# Fitting an antibody Fv to a Curtobacterium DUF1653 protein

This site on a DUF1653 domain-containing protein from Curtobacterium posed a problem of mixed chemistry. Basic and acidic side chains lay close together beside aromatic rings, so a charge that attracted one neighbor could repel the next.

Target sequence: MTPGRYRHFKGGEYEVVLLAKDVETEKPVVVYQALYGERGHWVRSLADFTEHVTRDGYDGPRFVPIVDGAGAGDARPAPSR

Starting heavy and light variable domains: VH: DVQLKQSGPGLVQPSQSLSITCTVSGFSVAYADIHWVRQSPGKGLEWLGVIKMNDITNYNAAFISRLTISKDNSKSQVFFKMNSLQANDTGIYYCGRDGPDEDMGYWGQGTSVTVSS VL: DIQMTQTTSSLSASLGDRVTISCRASQDIKNVLNWYQQKPDGTVKLLIYYAKRLHSGVPSRFSGSGSGTDYSLTISNLEQEDIATYFCQQAQNSPYTFGGGTKLEIK

The predicted pose of the binder on its target:
Amino acid sequence: MTPGRYRHFKGGEYEVVLLAKDVETEKPVVVYQALYGERGHWVRSLADFTEHVTRDGYDGPRFVPIVDGAGAGDARPAPSR
Amino acid sequence: DVQLKQSGPGLVQPSQSLSITCTVSGFSVAYADIHWVRQSPGKGLEWLGVIKMNDITNYNAAFISRLTISKDNSKSQVFFKMNSLQANDTGIYYCGRDGPDEDMGYWGQGTSVTVSS
Amino acid sequence: DIQMTQTTSSLSASLGDRVTISCRASQDIKNVLNWYQQKPDGTVKLLIYYAKRLHSGVPSRFSGSGSGTDYSLTISNLEQEDIATYFCQQAQNSPYTFGGGTKLEIK
Repeated sequence: MTPGRYRHFKGGEYEVVLLAKDVETEKPVVVYQALYGERGHWVRSLADFTEHVTRDGYDGPRFVPIVDGAGAGDARPAPSR
Repeated sequence: DVQLKQSGPGLVQPSQSLSITCTVSGFSVAYADIHWVRQSPGKGLEWLGVIKMNDITNYNAAFISRLTISKDNSKSQVFFKMNSLQANDTGIYYCGRDGPDEDMGYWGQGTSVTVSS
Repeated sequence: DIQMTQTTSSLSASLGDRVTISCRASQDIKNVLNWYQQKPDGTVKLLIYYAKRLHSGVPSRFSGSGSGTDYSLTISNLEQEDIATYFCQQAQNSPYTFGGGTKLEIK
């Protein structure tokens, strides 16, 4: 999973700052920052961050990368203009 | 620290409108989704609708013809208005804030509404 | 609309007991299920979301289980403060419907 900007399925936008490990479990965690409001920092497990969500007609990752013109995620149509 | 405080009338006559104001603190209503739920003797808990942080509303179809949810971000207030109340609309009305992944993680204290028939 | 059923409307147990409250959905809700506690004074708190995830500040004696259409809430070591009515709710698709509730009483 790559650092950068992501959109949560409820619409909030975030910047993934870094990946780390929980010292007790040795499992990866994601440190990310809200790009709205008070711009708070959050942490959750990598598994939880990348989990697939199906609800209210949404069917996709909990956080979707925001990619402007980068070629790596071509499953999404490029925005016009 | 998160609080939702509700105001509004306790007794309503048939055919009147119900207005409830949910005043929030400990978070910005501009960056939260606010749901409304009621509890009635006949129907138990019912989800009524939500106003999302982007101001889009989604209503339970059973109430959409008479329900309006709106907000004023500068006042930290969410407004609930339901028209044409009848006796079976008697119950306790709650507002609630969802979290990033959960729905109503924090609830208001409830507004008891009685509609005389 | 997805119907949520809690067939047990009332349950009596002793302090220290392990109790389980059941909830069934009329169709697969893909673990998008919440559990709420309503105290006698009307105060409502979220306990569990996404079927198994403990909400912040909720004691670890509460746990959720299940998948598909069948879900359960378990209280492992019943305490006096657990006297309440417990509701499940699906949030897979609007309208987000609730079960009828299970009232828990202490013998």

Numbering is sequential along each chain; binder residues are marked heavy or light, and unmarked residues are the target's. All structures and binding effects were computed, not measured, and could be mistaken. Each design was compared with the parent, the best design up to that point.

## Heavy Asp101Tyr

With tyrosine in place of heavy Asp101, the model predicted a weaker interface. The CDR-H3 aspartate had formed salt bridges with Arg44 and Arg62 and a hydrogen bond with His8. Tyrosine instead hydrogen-bonded to Arg44 and Asp48, and the pose shifted. A neutral ring probably suited this basic patch poorly.

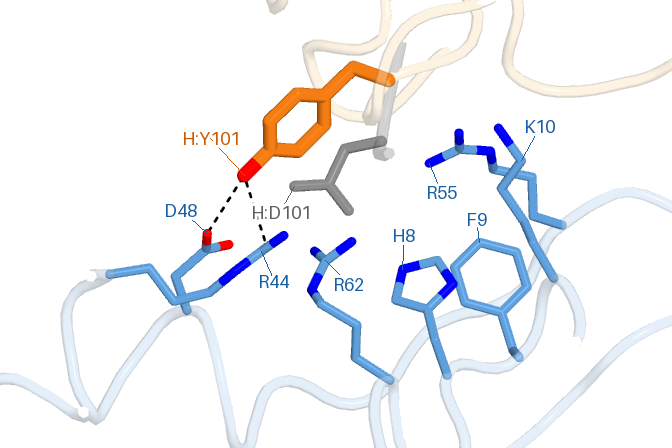
Heavy Asp101Tyr near His8, Arg44 and Arg62, with the old side chain gray, the new one orange and target residues blue. Each close-up shows one of several predicted models, with close polar atoms joined by dashes; a bond that most other predictions lack is treated as absent in the text.

## Heavy Asp101Gly

If glycine stood in place of heavy Asp101, binding was expected to fall sharply. No reliable pose emerged. Losing the carboxylate and loosening the loop could both have contributed.

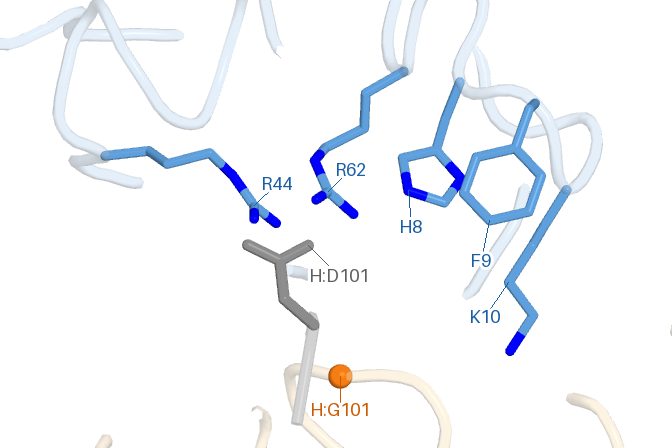
Heavy Asp101Gly with His8, Arg44 and Arg62.

## Heavy Tyr31Phe and Asp103Ser, light Val32Thr and Tyr96Asn

The design with phenylalanine in place of heavy Tyr31, serine in place of heavy Asp103, threonine in place of light Val32 and asparagine in place of light Tyr96 was predicted to bind far less tightly. It could not be placed with confidence. In the parent, heavy Asp103 had paired with Lys10 and Arg55, light Val32 had rested against Arg55, and light Tyr96 had hydrogen-bonded to Asp56. No single edit could be blamed.

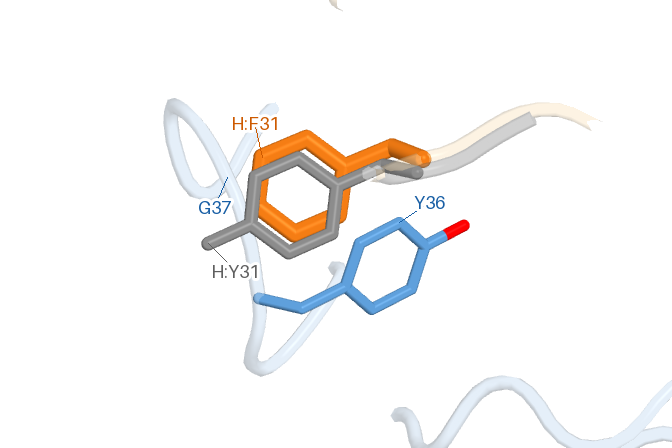
Heavy Tyr31Phe, overlaid on the parent's pose, beside Tyr36 and Gly37.

## Heavy Tyr31His

The model indicated that histidine in place of heavy Tyr31 left the interface about as strong. Tyrosine had lain against Tyr36 and Gly37; histidine still met Tyr36 and hydrogen-bonded to the Gly37 backbone. Either ring apparently served, and tyrosine stayed.

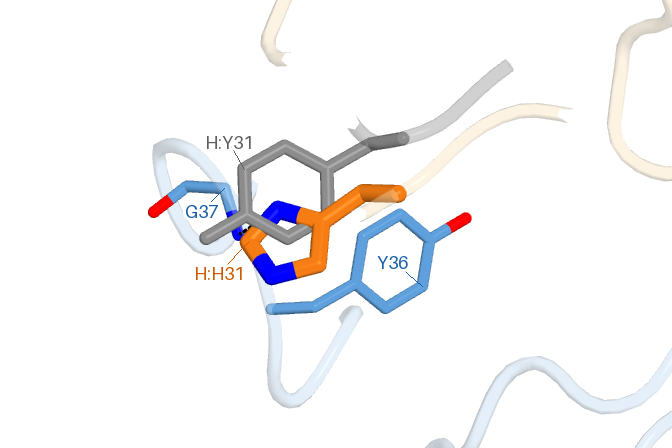
Heavy Tyr31His beside Tyr36 and Gly37.

## Heavy Pro100Phe, light Arg53Lys

With phenylalanine in place of heavy Pro100 and lysine in place of light Arg53, binding was expected to rise. In a shifted pose, phenylalanine kept proline's backbone hydrogen bond to His8 and added packing against Tyr14 and Trp42. Lysine preserved the CDR-L2 salt bridges to Asp48 and Glu51 and was no longer close to the like-charged Arg44. Either edit might have helped, and both entered the parent.

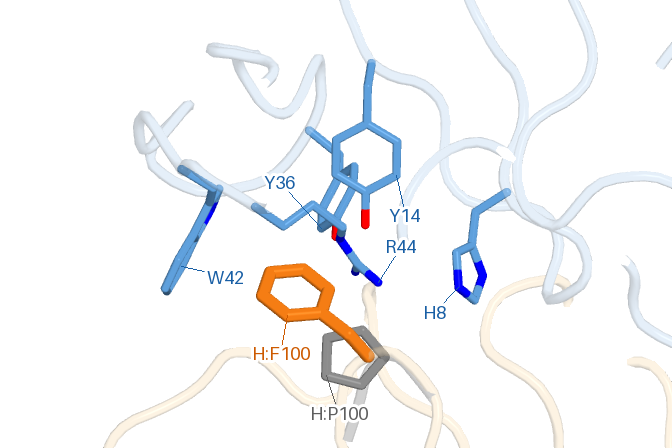
Heavy Pro100Phe with His8, Tyr14 and Trp42.

## Heavy Asp101Glu, light Lys30Arg, Lys53Tyr and Ala91Gly

The design with glutamate in place of heavy Asp101, arginine in place of light Lys30, tyrosine in place of light Lys53 and glycine in place of light Ala91 had far lower predicted affinity. The pose moved, and glutamate paired with Arg44 and Arg55, leaving His8 and Arg62. Tyrosine traded salt bridges for a hydrogen bond to Asp48, glycine lost the backbone bond to Arg55, and arginine only grazed Thr54. The individual costs could not be separated.

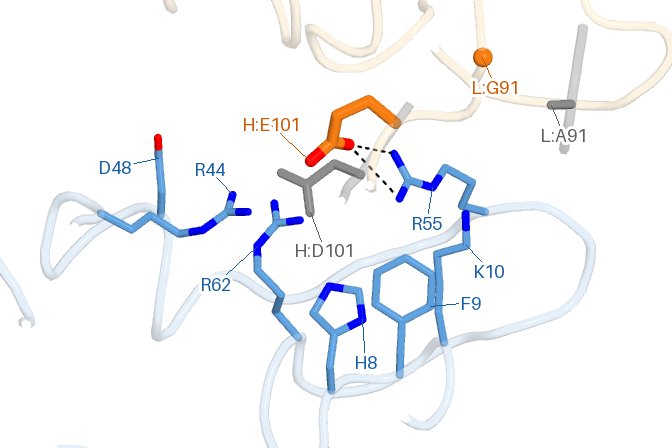
Heavy Asp101Glu and light Ala91Gly with Arg44, Arg55 and Arg62.

## Heavy Ile56Val, Gly99Phe and Glu102Asp, light Ser94Ala

According to the model, valine in place of heavy Ile56, phenylalanine in place of heavy Gly99, aspartate in place of heavy Glu102 and alanine in place of light Ser94 together strengthened the interface. Where glycine had only brushed Lys10, phenylalanine packed against Trp42, a plausible but unisolated source of the gain. Aspartate and alanine retained backbone bonds to Lys10 and Asp56 respectively, while valine scarcely reached Arg81. All four were carried forward.

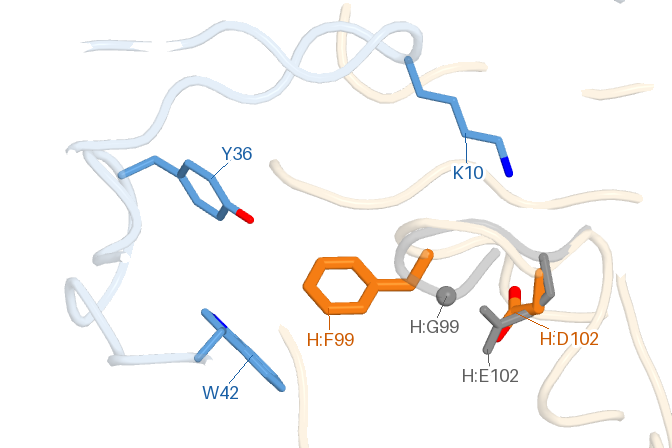
Heavy Gly99Phe and Glu102Asp with Lys10, Tyr36 and Trp42.

## Heavy Met53Asn, Asp98Trp and Asp102Tyr, light Asn93Arg

With asparagine in place of heavy Met53, tryptophan in place of heavy Asp98, tyrosine in place of heavy Asp102 and arginine in place of light Asn93, binding was expected to drop steeply. Lys10 lost its salt bridges to heavy Asp98 and Asp103 and its backbone bond to heavy residue 102. Arginine gave up a hydrogen bond to Asp56. These losses apparently outweighed the new asparagine's bond to the Pro79 backbone.

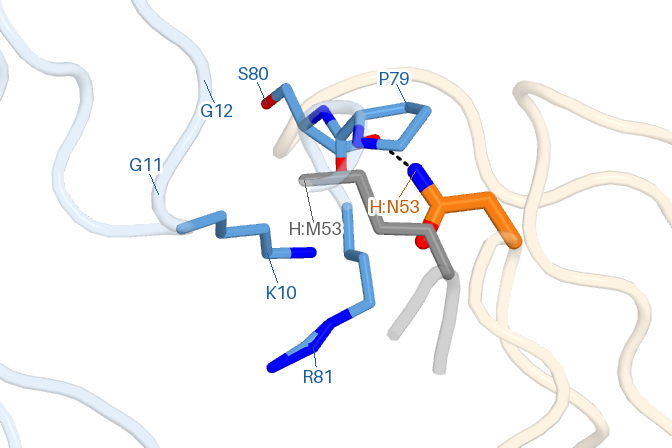
Heavy Met53Asn with Lys10, Gly12 and Pro79.

## Heavy Phe99Gly and Phe100Tyr

The design with glycine in place of heavy Phe99 and tyrosine in place of heavy Phe100 bound less tightly in the prediction. The pose shifted: glycine gained a backbone bond to Lys10, and tyrosine kept His8 and Tyr14 but left Tyr32. Neither now packed on Trp42, suggesting that covering these rings mattered.

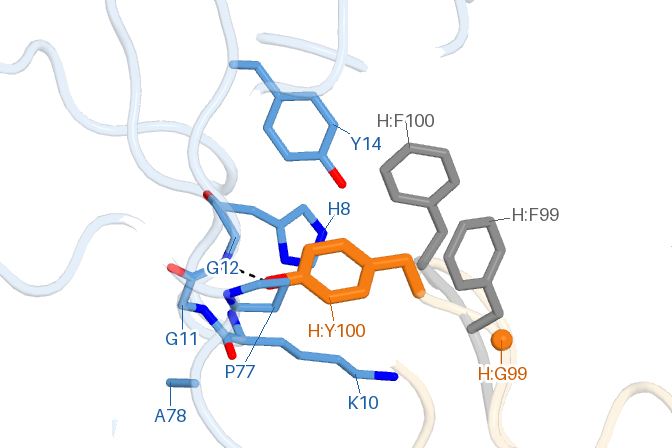
Heavy Phe99Gly and Phe100Tyr with His8, Lys10 and Tyr14.

## Light Lys53Tyr and Gln92Arg

The model found that tyrosine in place of light Lys53 and arginine in place of light Gln92 greatly weakened the interface. Tyrosine hydrogen-bonded to Ala47 and Glu51 but could not replace the charge pairing with Asp48 and Glu51. Arginine lost glutamine's hydrogen bond to the Thr54 backbone. Both losses may have counted.

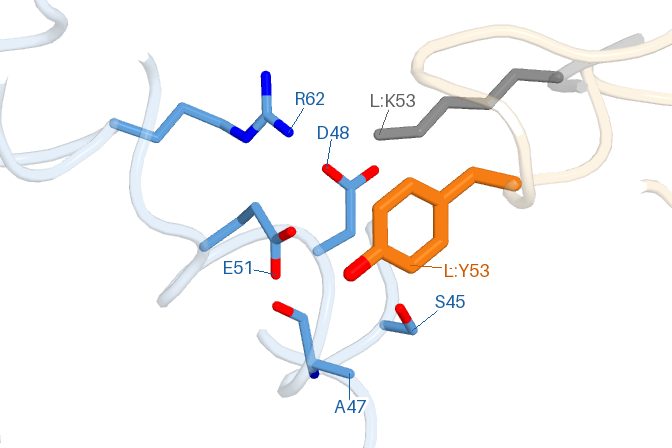
Light Lys53Tyr with Ala47, Asp48 and Glu51.

## Light Gln92Leu and Ala94Asn

If leucine stood in place of light Gln92 and asparagine in place of light Ala94, binding was expected to decline. Leucine packed against Arg55 but could not hydrogen-bond to Thr54, and light residues 93 and 94 lost their bonds to Asp56. CDR-L3 seemed to depend on this polar network.

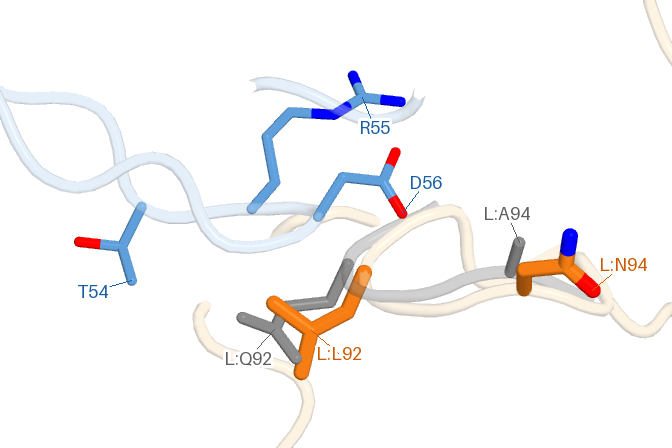
Light Gln92Leu and Ala94Asn with Thr54, Arg55 and Asp56.

## Heavy Lys52His, light Lys53Gly

The design with histidine in place of heavy Lys52 and glycine in place of light Lys53 was predicted to bind much less tightly. Neither side chain at heavy 52 engaged the target steadily, whereas glycine erased the salt bridges to Asp48 and Glu51. That made the light edit the likelier cause.

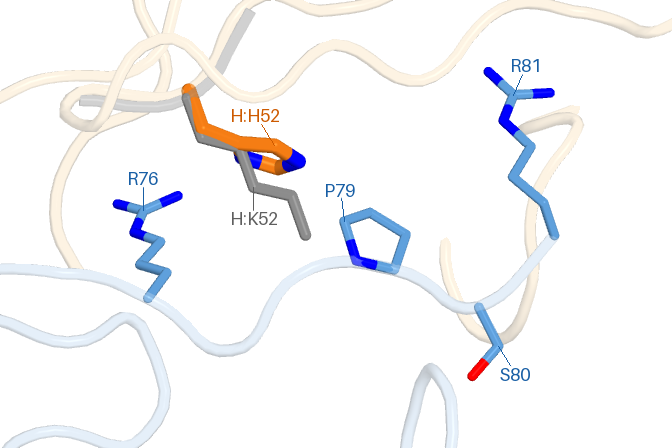
Heavy Lys52His with Arg76, Pro79 and Arg81.

## Heavy Asp98Gly

In the model, glycine in place of heavy Asp98 severely weakened the interface. Its salt bridge to Lys10 vanished and the pose shifted. Heavy Asp33 and Asp102 took up Lys10, but heavy Phe99 left Trp42 and heavy Phe100 left Tyr32. The aspartate probably helped position CDR-H3 as well as supplying charge.

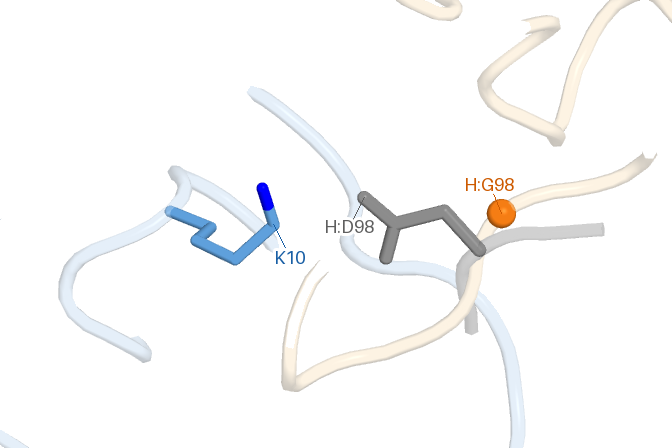
Heavy Asp98Gly with Lys10.

## Heavy Asp101Glu

With glutamate in place of heavy Asp101, predicted binding stayed about level. The longer acid retained His8 and Arg62 and packed against Phe9, although the Arg44 salt bridge and some neighboring bonds to Lys10 disappeared. Charge seemed to matter more here than length. The parent kept aspartate.

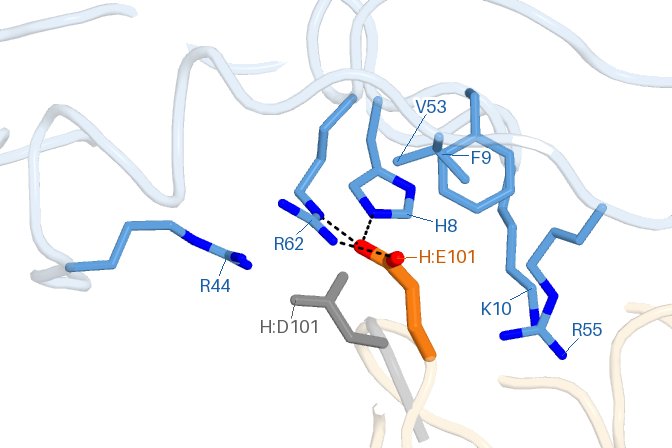
Heavy Asp101Glu with His8, Phe9, Arg44 and Arg62.

## Heavy Lys52Met

The design with methionine in place of heavy Lys52 was predicted to bind more tightly and became the parent. The CDR-H2 lysine had made no lasting contact, whereas methionine packed against Arg81, perhaps because a neutral chain could approach arginine without repulsion. Heavy Asp33 also paired with Lys10 and heavy Phe100 reached Phe63, although heavy Asp101 lost its bridge to Arg44.

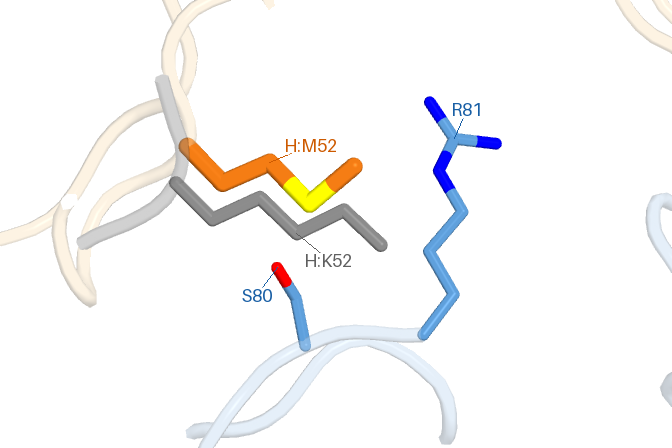
Heavy Lys52Met with Ser80 and Arg81.

## What the predictions favored

The best design carried heavy Met52, Val56, Phe99, Phe100 and Asp102 with light Lys53 and Ala94. Its interface was confidently modelled, and its predicted binding far exceeded that of the start.

Final sequence: VH: DVQLKQSGPGLVQPSQSLSITCTVSGFSVAYADIHWVRQSPGKGLEWLGVIMMNDVTNYNAAFISRLTISKDNSKSQVFFKMNSLQANDTGIYYCGRDFFDDDMGYWGQGTSVTVSS VL: DIQMTQTTSSLSASLGDRVTISCRASQDIKNVLNWYQQKPDGTVKLLIYYAKKLHSGVPSRFSGSGSGTDYSLTISNLEQEDIATYFCQQAQNAPYTFGGGTKLEIK

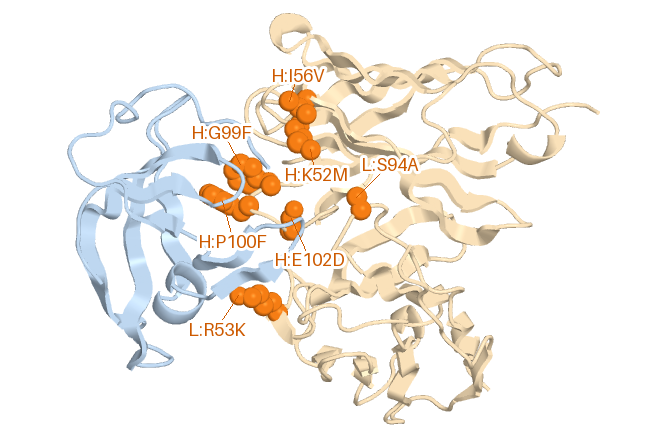
The final complex, with the target pale blue, the binder pale orange and side chains that differ from the start as orange spheres.

The predictions favored a CDR-H3 that combined acids and rings: aspartate at heavy 98 for Lys10, either acid at heavy 101 for His8 and Arg62, and phenylalanines at heavy 99 and 100 over the aromatic patch around Trp42. Heavy Asp103 held Arg55, and neutral methionine suited heavy 52 beside Arg81. On the light chain, they favored a positive charge at 53 for Asp48 and Glu51, and intact CDR-L3 hydrogen bonds along Thr54 to Asp56, although the evidence there came from combined edits.

The edits to avoid were those that neutralized these charged anchors, uncovered Trp42 or broke the CDR-L3 network, even when they offered new contacts in exchange.